# Reading a Nanobody Interface, One Edit at a Time

## The target and its site

The target is a polyphosphate polymerase domain-containing protein from the Terrabacteria group, and the sequence shown may be one domain of it. The binder is a nanobody, a small single-chain antibody fragment that usually grips its target with three loops, CDR1, CDR2 and CDR3. Every pose and verdict here is a structure model's opinion of the interface, not a laboratory measurement.

Target: MQQVARQEKKYLTDVASATRLRGRLRHVLHEDEHGGADGYRVRSLYFDTVNDRDYEEKFAGTDPRRKVRLRIYDPHAEKALLEMKQTSGEHQLKRSLELSRNEAKRLITGDLSWMPRRPEPFAAEMYGVIQMHGYRPKAIVEYRRRAFVARELKTRITFDSDIRAT

Starting binder: QVQLQESGGGLVQPGGSLRLSCAASGSISRFFLMGWYRQAPGKQRELVAAIFDSVMIVYADSVKGRFTISRDNAKNTVYLQMNSLKPEDTAVYYCTAISYDSSNAYWGQGTQVTVSS

This is the structural model for those sequences.
């Protein structure tokens, strides 16, 4: 299980402005090596419930926004990340569980029998969340990402382009 | 700032019964999950039983029909009734809880259950 607490700010910008900013950032930051010159593709399967917009249905007694997704960076990857992202204002908590390819395929088809057998308590938590709220696959979102890192400042800047949803 | 305290472990003969208790104390909060894991020597920790939001219960296949989890919300206490115990049930049993307002699991210190003649 991976867990990250961080601040995140998102900006919508045009291609010309993004290109200028990336050019400036290349002189002062290190570009993430994952995707080479053109970045890398990010594919996520988002899960949703009938009641996602019903703020009265309870997580944690206070109404935090929640997103559940399965993220794959490469269609031939042996691993996928099942993530839960909770957001309050500009703050977010992202927790993830690494899944085998077989586990990911079973999750997509609604077979959750493997989740209680995982040793991580977050796996049991996700099992309960999915089952009690009826999370089901809803949409695939895919985009190209280029990332720049200042590890001394614990800061990551990403440019997401060619966003497609189904 | 939640502490979990297990009790009820011990030595028992095969076929016997034990009841484990786990009381939560400290900064009191409502728990989404309360449950039990166990770890035998040389093996990975595994889920035994869990109760979600006091309504949904999950058991490991190896204990279904023999173990029963229950919860007393007024006491913030979860119980594991273990019947028809087998030598394979020998392990340290750990209570765990996940609150609605925490990002991490809380763990008890563990209680030893030994099934031996």
């Amino acid at each position: 299980m991976q867990q990250v607490a961080r601040q995140e700010k998102k900006y919508l910008t045009d291609v010309a402005s993004a290109t200028r900013l990336r050019g400036r950032l290349r002189h002062v930051l290190h570009e993430d090596e994952h995707g080479g010159a053109d970045g890398y593709r990010v594919r996520s399967l988002y899960f949703d419930t009938v009641n996602d917009r019903d703020y009265e249905e309870k997580f944690a007694g206070t109404d935090p926004r929640r997103k559940v997704r399965l993220r794959i960076y490469d269609p031939h990857a042996e691993k996928a990340l099942l993530e839960m992202k909770q957001t309050s204002g500009e703050h977010q908590l992202k927790r993830s569980l690494e899944l085998s390819r077989n586990e990911a395929k079973r999750l997509i088809t609604g077979d959750l029998s493997w989740m209680p057998r995982r040793p991580e308590p977050f796996a049991a938590e996700m099992y309960g969340v999915i089952q009690m709220h009826g999370y089901r696959p809803k949409a695939i979102v895919e985009y190209r990402r280029r990332a720049f890192v200042a590890r001394e400042l614990k800061t990551r800047i990403t440019f997401d382009s060619d966003i497609r949803a189904t | 700032q939640v502490q979990l305290q297990e009790s009820g472990g011990g030595l028992v003969q095969p076929g016997g019964s034990l009841r484990l208790s786990c009381a939560a104390s400290g900064s009191i909060s409502r728990f989404f999950l309360m449950g039990w894991y166990r770890q035998a020597p040389g093996k990975q920790r595994e889920l035994v039983a869990a109760i979600f939001d006091s309504v949904m219960i999950v058991y490991a296949d190896s204990v279904k029909g023999r173990f029963t989890i229950s919860r007393d919300n007024a006491k913030n206490t979860v119980y594991l009734q273990m019947n028809s115990l087998k030598p394979e049930d020998t392990a340290v049993y750990y209570c765990t809880a996940i609150s609605y307002d925490s990002s991490n699991a809380y763990w008890g210190q563990g209680t030893q259950v030994t099934v031996s003649s």

Residues are numbered sequentially along each chain as shown.

The site centers on a target helix running from about Pro116 to Met132. It offers greasy patches (Pro121, Ala124, Val129, Met132) interrupted by the negative charge of Glu125. Beside it lie strands carrying Gln3, Leu93 and Arg95. In the starting design, the binder's Phe32 and Leu33 (CDR1) and Phe52, Met56 and Val58 (CDR2) cover the helix. Ile98 and Ala105 (CDR3) press on its Pro121 end, while Ser103 and Asn104 reach the strands. This design is the first current lead.

## Where CDR1 and CDR3 meet the helix

Could proline in place of Leu33, aspartate in place of Tyr100 and methionine in place of Ser103 boost the avidity of the binder for the target? In the current lead, Leu33 rests on the target's Ala124 and Tyr100 only grazes Phe59 and Ala60. Ser103 hydrogen-bonds to Gln3, touches Leu93, and bonds to Arg95 through its backbone. No, binding is predicted to fall sharply, so the lead stands. The model can't place the new side chains dependably, so there are no new contacts to read. One possible reason is that bulky methionine fits poorly where a small serine sat.

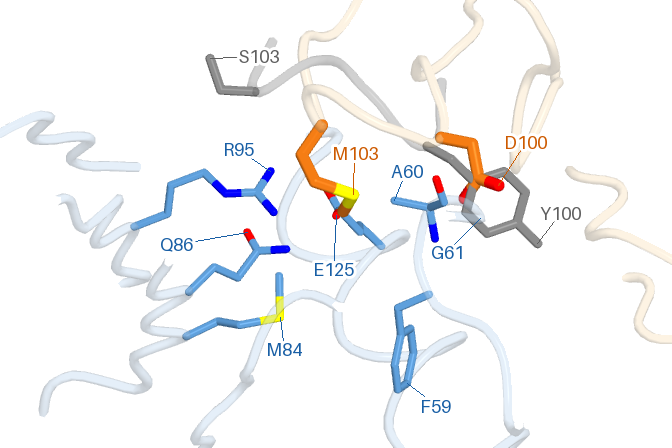
Methionine in place of Ser103 and aspartate in place of Tyr100, laid onto the earlier pose, with the old side chains in gray, the new in orange and target residues including Gln86, Arg95 and Glu125 in blue. Dashes in these pictures mark polar contacts in a single prediction; the description keeps to bonds found in a majority of the models.

Are isoleucine in place of Leu33, phenylalanine in place of Ile98 and glycine in place of Asp101 likely to make the binder stickier toward the target? Leu33 still covers Ala124, Ile98 sits against Pro121 and Glu125, and Asp101 has no steady partner. No, the binder is expected to be much less sticky, and the lead is unchanged. Again the pose is too uncertain to show what replaces the old contacts. Phenylalanine is larger than isoleucine and may crowd the Pro121 end of the helix, though three edits share the blame.

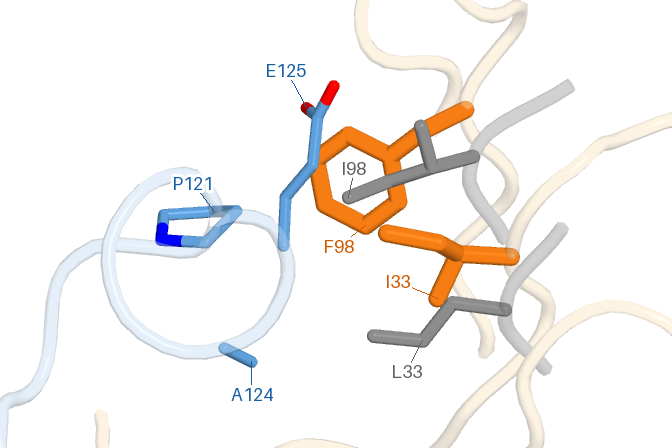
Phenylalanine in place of Ile98 and isoleucine in place of Leu33, near the target's Pro121, Ala124 and Glu125.

If methionine replaced Phe32, lysine replaced Ile98 and glutamate replaced Ala105, would the complex be more or less stable? Phe32 lies across Glu125, Gly128, Val129 and Met132, Ile98 touches Pro121 and Glu125, and Ala105 touches Pro121. Much less stable, by prediction, and none of the edits is kept. The model offers no trustworthy arrangement for them. A charged glutamate probably suits greasy Pro121 less well than alanine does, but this step can't separate that from the other two edits.

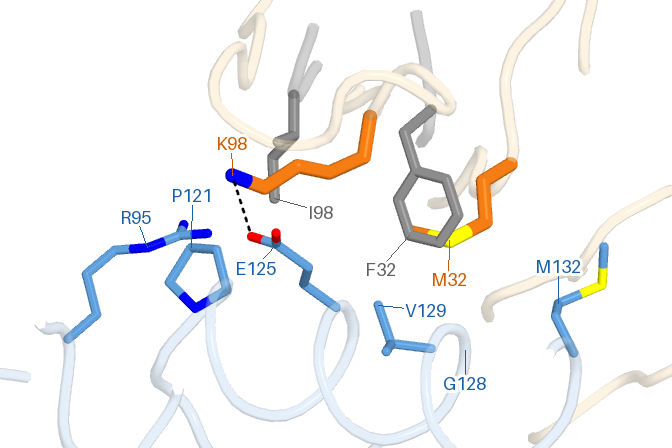
Methionine in place of Phe32 and lysine in place of Ile98, with target residues including Pro121, Glu125, Gly128 and Met132.

Is binding to the target diminished in the variant with valine in place of Leu33 and leucine in place of Ile98? These are gentle swaps, greasy for greasy, at the positions that touch Ala124 and the Pro121–Glu125 pair. Yes, it is predicted to be greatly diminished, and the lead stays put. With no reliable pose, the contacts can't say why. Similar chemistry evidently doesn't guarantee a similar prediction.

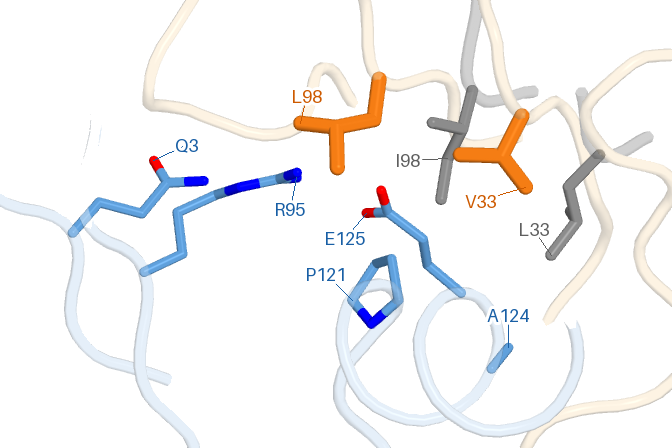
Leucine in place of Ile98 and valine in place of Leu33, near target residues including Pro121, Ala124 and Glu125.

Could methionine in place of Phe32, leucine in place of Asp101 and isoleucine in place of Ala105 boost the binder's avidity? Phe32 spans Glu125 to Met132 on the helix, Asp101 holds nothing steadily, and Ala105 meets Pro121. No, a large loss of binding is predicted, so the lead is retained. The new side chains have no settled positions. Isoleucine is bulkier than alanine and may fit badly against Pro121, but the three edits can't be untangled.

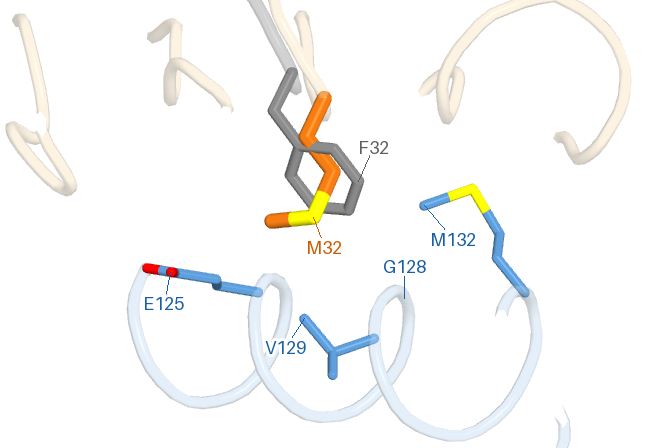
Methionine in place of Phe32, facing the target's Glu125, Gly128, Val129 and Met132.

## The CDR3 arm and its neighbors

Are valine in place of Ile98 and asparagine in place of Asp101 likely to make the binder stickier? Ile98 touches Pro121 and Glu125, and Asp101 still lacks a steady contact. Yes, the binder is predicted to be stickier, and both edits are carried forward in the new lead. Val98 keeps Glu125 but gives up Pro121, Asn101 grazes Thr62, Asp63 and Pro64, and Ser103 loses its hydrogen bond to Gln3. Asparagine removes a negative charge close to the target's own Asp63, which may ease repulsion. The step doesn't show which edit matters more.

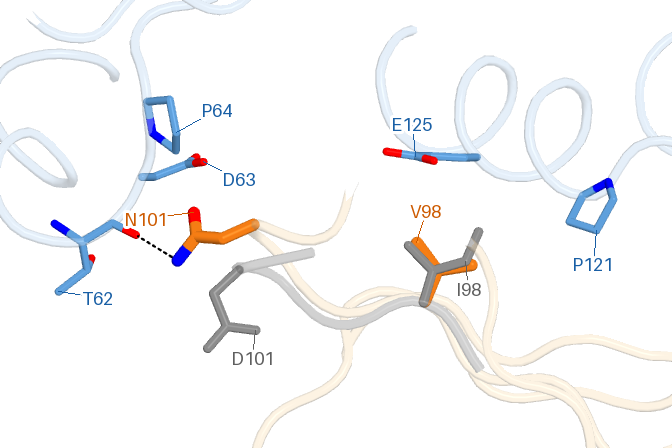
Valine in place of Ile98 and asparagine in place of Asp101, with the target's Thr62, Asp63, Pro64, Pro121 and Glu125.

If aspartate replaced Phe52 and threonine replaced Ser103, would the complex be more or less stable? In this lead Phe52 covers Ala124, Tyr127, Gly128 and Met132, while Ser103 lightly brushes Met1, Gln3, Leu93 and Arg95. Far less stable, the model predicts, and the lead survives. No dependable pose emerges. A charged aspartate is probably a poor match for the mostly greasy surface that Phe52 covered, although threonine may contribute too.

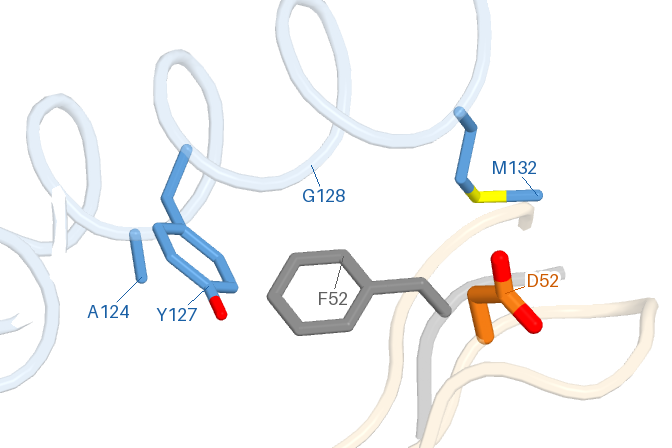
Aspartate in place of Phe52, laid onto the earlier pose, near the target's Ala124, Tyr127, Gly128 and Met132.

Is binding diminished in the variant with tyrosine in place of Val98, proline in place of Tyr100 and glycine in place of Ala105? Val98 touches Glu125, Tyr100 now hydrogen-bonds to Arg66 through its backbone, and Ala105 rests on Pro121. Yes, strongly diminished by prediction, and nothing is carried over. The new contacts can't be resolved. Tyrosine is far bulkier than valine and may crowd its spot, but the edits came as a set.

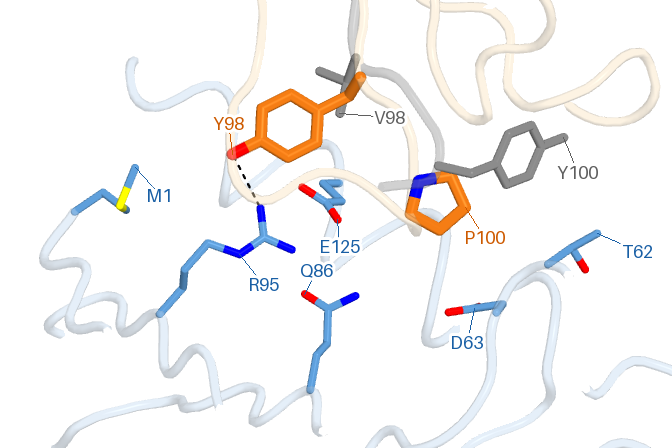
Proline in place of Tyr100 and tyrosine in place of Val98, with target residues including Asp63, Gln86, Arg95 and Glu125.

Could histidine in place of Val98, glutamine in place of Tyr100 and leucine in place of Asn104 boost avidity? Val98 and Tyr100 hold Glu125 and Arg66 as before, and Asn104 skims Met1 and Gln3. No, binding is predicted to drop sharply, leaving the lead in place. This time the new contacts are visible. His98 reaches Pro121 and Glu125 and even hydrogen-bonds to Glu125, but Gln100 merely grazes Gln86 and His133, and Leu104 only skims Gln3. Phe32 loses Glu125, Gln44 loses Pro119 and Ala105 loses Pro121. Those losses may outweigh the local gain at position 98.

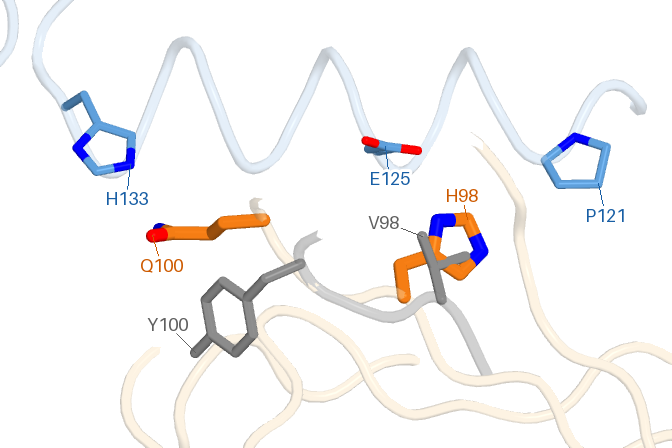
Glutamine in place of Tyr100 and histidine in place of Val98, near the target's Pro121, Glu125 and His133.

Are phenylalanine in place of Leu33 and isoleucine in place of Val98 likely to make the binder stickier? Leu33 rests on Ala124 and Val98 on Glu125. No, it is predicted to be less sticky, a plain loss rather than a large one, and the lead holds. Phe33 keeps Ala124, and Ile98 regains Pro121 alongside Glu125. The contacts look at least as good, so they don't explain the result.

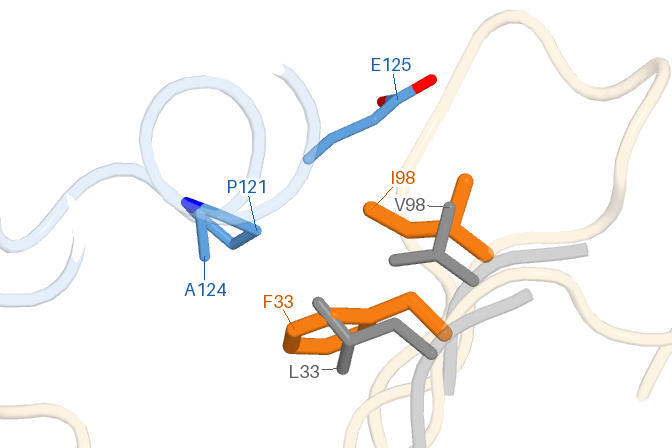
Isoleucine in place of Val98 and phenylalanine in place of Leu33, with the target's Pro121, Ala124 and Glu125.

## The helix face under CDR1 and CDR2

If serine replaced both Phe32 and Asn101, would the complex be more or less stable? Phe32 spreads over Glu125, Gly128, Val129 and Met132, and Asn101 grazes Thr62, Asp63 and Pro64. Much less stable, according to the prediction, so the lead remains. Ser32 trades its broad contact for a hydrogen bond to Glu125, and Ser101 only brushes Leu93. Leu33 gains Glu125, Tyr37 replaces Gln44 at Pro119, and Phe52 gains Val129 but loses Ala124 and Tyr127. These mixed changes don't settle which edit hurts.

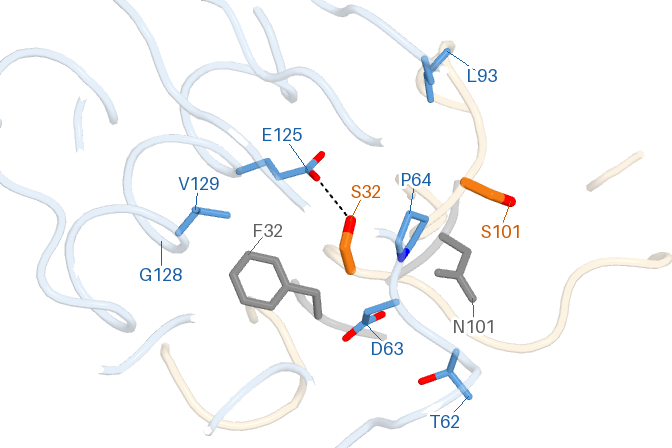
Serine in place of Phe32 and of Asn101, with target residues including Asp63, Leu93, Glu125 and Val129.

Is binding diminished in the variant with glutamine in place of both Ser103 and Ala105? Ser103 brushes the strand residues Leu93 and Arg95 along with Met1 and Gln3, and Ala105 sits on Pro121. Yes, greatly diminished, the model expects, and the lead is kept. It finds no reliable placement for either side chain. Glutamine is longer than serine or alanine, so crowding is a fair guess.

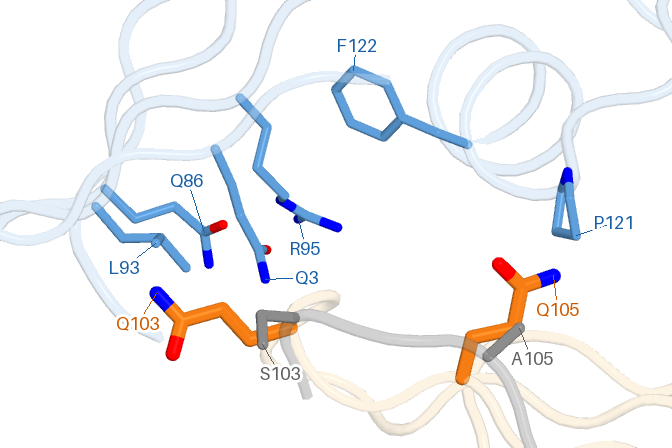
Glutamine in place of Ser103 and of Ala105, laid onto the earlier pose, near target residues including Gln3, Leu93, Arg95 and Pro121.

Could leucine in place of Phe52 and arginine in place of Asn101 boost avidity? Phe52 has firm contact with Ala124, Tyr127, Gly128 and Met132, and Asn101 has its light touch near Asp63. No, a large drop in binding is predicted, and the lead carries on. Leu52 only skims the helix, Arg101 finds no steady partner, and Val98 loses Glu125. Tyr37 gains Pro121, and Ser103 gains contact and a hydrogen bond with Gln3. The weaker hold at position 52 may be part of the reason.

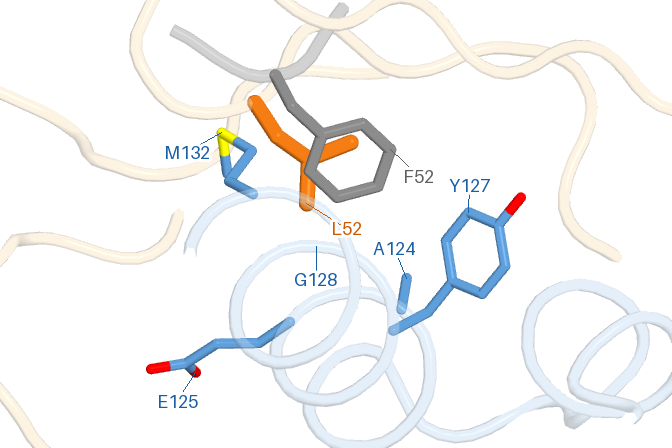
Leucine in place of Phe52, near the target's Ala124, Glu125, Tyr127, Gly128 and Met132.

Are serine in place of Leu33, tryptophan in place of Phe52 and glycine in place of Ser103 likely to make the binder stickier? Leu33 covers Ala124, Phe52 covers its helix patch, and Ser103 brushes the strands. No, much less sticky by prediction, with no change of lead. The pose is too unsure to reveal new contacts. Tryptophan is larger than phenylalanine and may crowd the helix, while polar serine gives up leucine's greasy surface. Either could contribute.

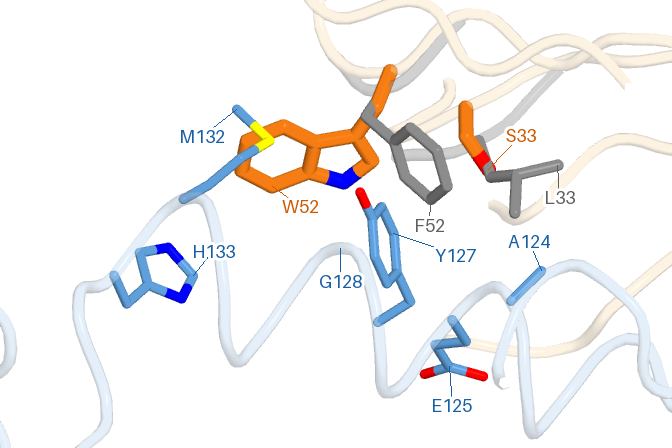
Tryptophan in place of Phe52 and serine in place of Leu33, laid onto the earlier pose, with target residues including Ala124, Tyr127, Gly128 and Met132.

If serine replaced Phe32, glutamate replaced Met34 and valine replaced Phe52, would the complex be more or less stable? The two phenylalanines cover neighboring stretches of the helix, while Met34 has no steady target contact. More stable, the model predicts, and all three edits enter the new lead. Ser32 hydrogen-bonds to Glu125, Val52 rests on Glu125 and Gly128, and Glu34 still touches nothing steadily. Leu33 adds Pro121 and Glu125, and Tyr37 adds Pro121. In exchange, Met56 loses Tyr127, Val98 loses Glu125 and Ala105 loses Pro121. Smaller side chains at 32 and 52 may let Leu33 sit closer, but the edits arrive together and share the credit.

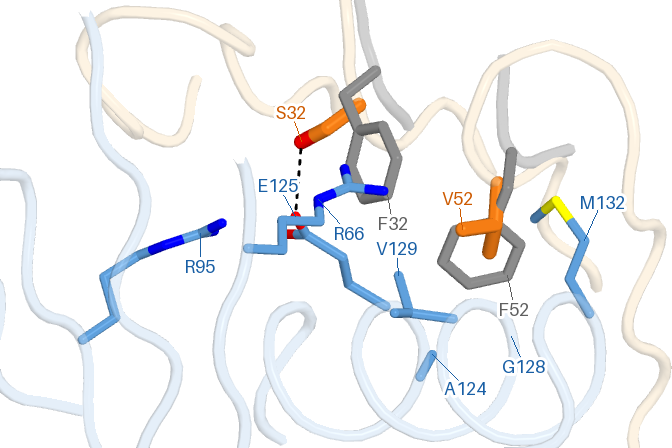
Valine in place of Phe52 and serine in place of Phe32, with the old binder laid onto the new pose, near target residues including Ala124, Glu125, Gly128 and Met132.

Is binding diminished in the variant with threonine in place of Ser32 and isoleucine in place of Val58? Ser32 hydrogen-bonds to Glu125, and Val58 lies on Pro116 and Tyr127. No, it is predicted to be undiminished, but not improved either, so the lead stays as it was. Thr32 keeps the hydrogen bond and adds contact with Glu125, Ile58 keeps both partners, and Leu47 loses Ala124. Both swaps preserve the original chemistry, which probably explains the level result.

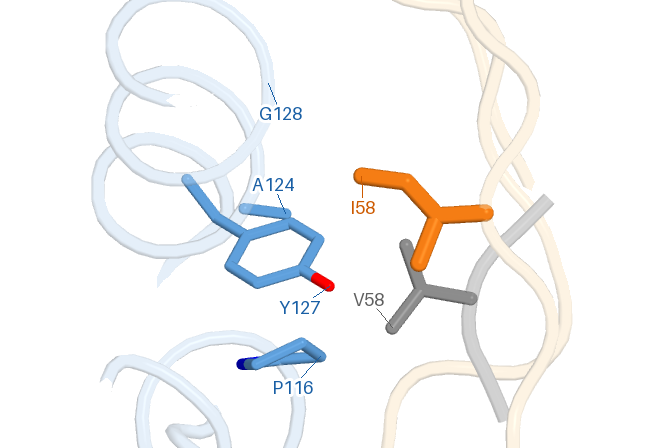
Isoleucine in place of Val58, near the target's Pro116, Ala124, Tyr127 and Gly128.

The overall best is therefore the lead with Ser32, Glu34, Val52, Val98 and Asn101. It is predicted to be a large improvement on the start, with moderate confidence in its interface.

Final binder: QVQLQESGGGLVQPGGSLRLSCAASGSISRFSLEGWYRQAPGKQRELVAAIVDSVMIVYADSVKGRFTISRDNAKNTVYLQMNSLKPEDTAVYYCTAVSYNSSNAYWGQGTQVTVSS

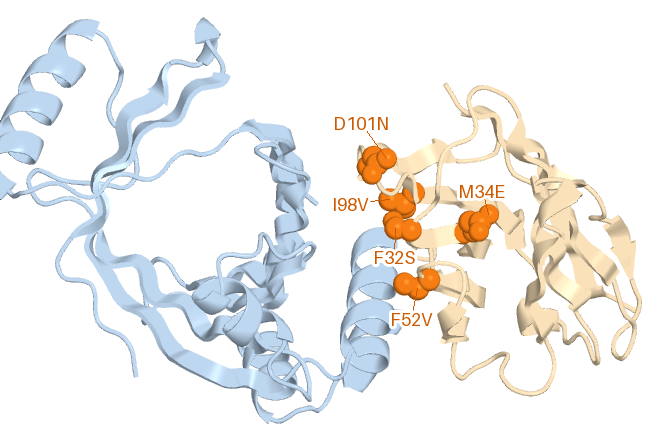
The whole final complex, with the target in pale blue, the binder in pale orange and the side chains that differ from the start as orange spheres.

## What this target wants from a binder

The predictions favor a greasy cover over the helix. Leu33, Leu47, Met56, Val58 and Trp107 supply most of it, and Tyr37 helps at Pro119 and Pro121. Every replacement of Leu33 appears in a losing set, so leucine looks worth keeping, though no step tests it alone.

Within that cover, Glu125 seems to accept a small hydroxyl side chain at position 32, either serine or threonine. Serine also appears in one losing set, so its benefit may depend on its partners. At position 52, valine is in a winning set, while aspartate, leucine and tryptophan are in losing ones. That hints at a compact, greasy side chain.

Charge helps where it meets its opposite. In the final model Asp53 pairs with the target's Arg66, and Asp61 with Arg117. On CDR3, the backbone of Tyr100 bonds to Gln86, and Ser103 holds Leu93 and Arg95. All the replacements tried at 100, 103 and 105 fall in losing sets, so caution is sensible there.

The predictions advise against bulk at position 98, where valine fares best, and against charge placed on the greasy helix. Because most edits came in groups, these are leanings to test, not rules.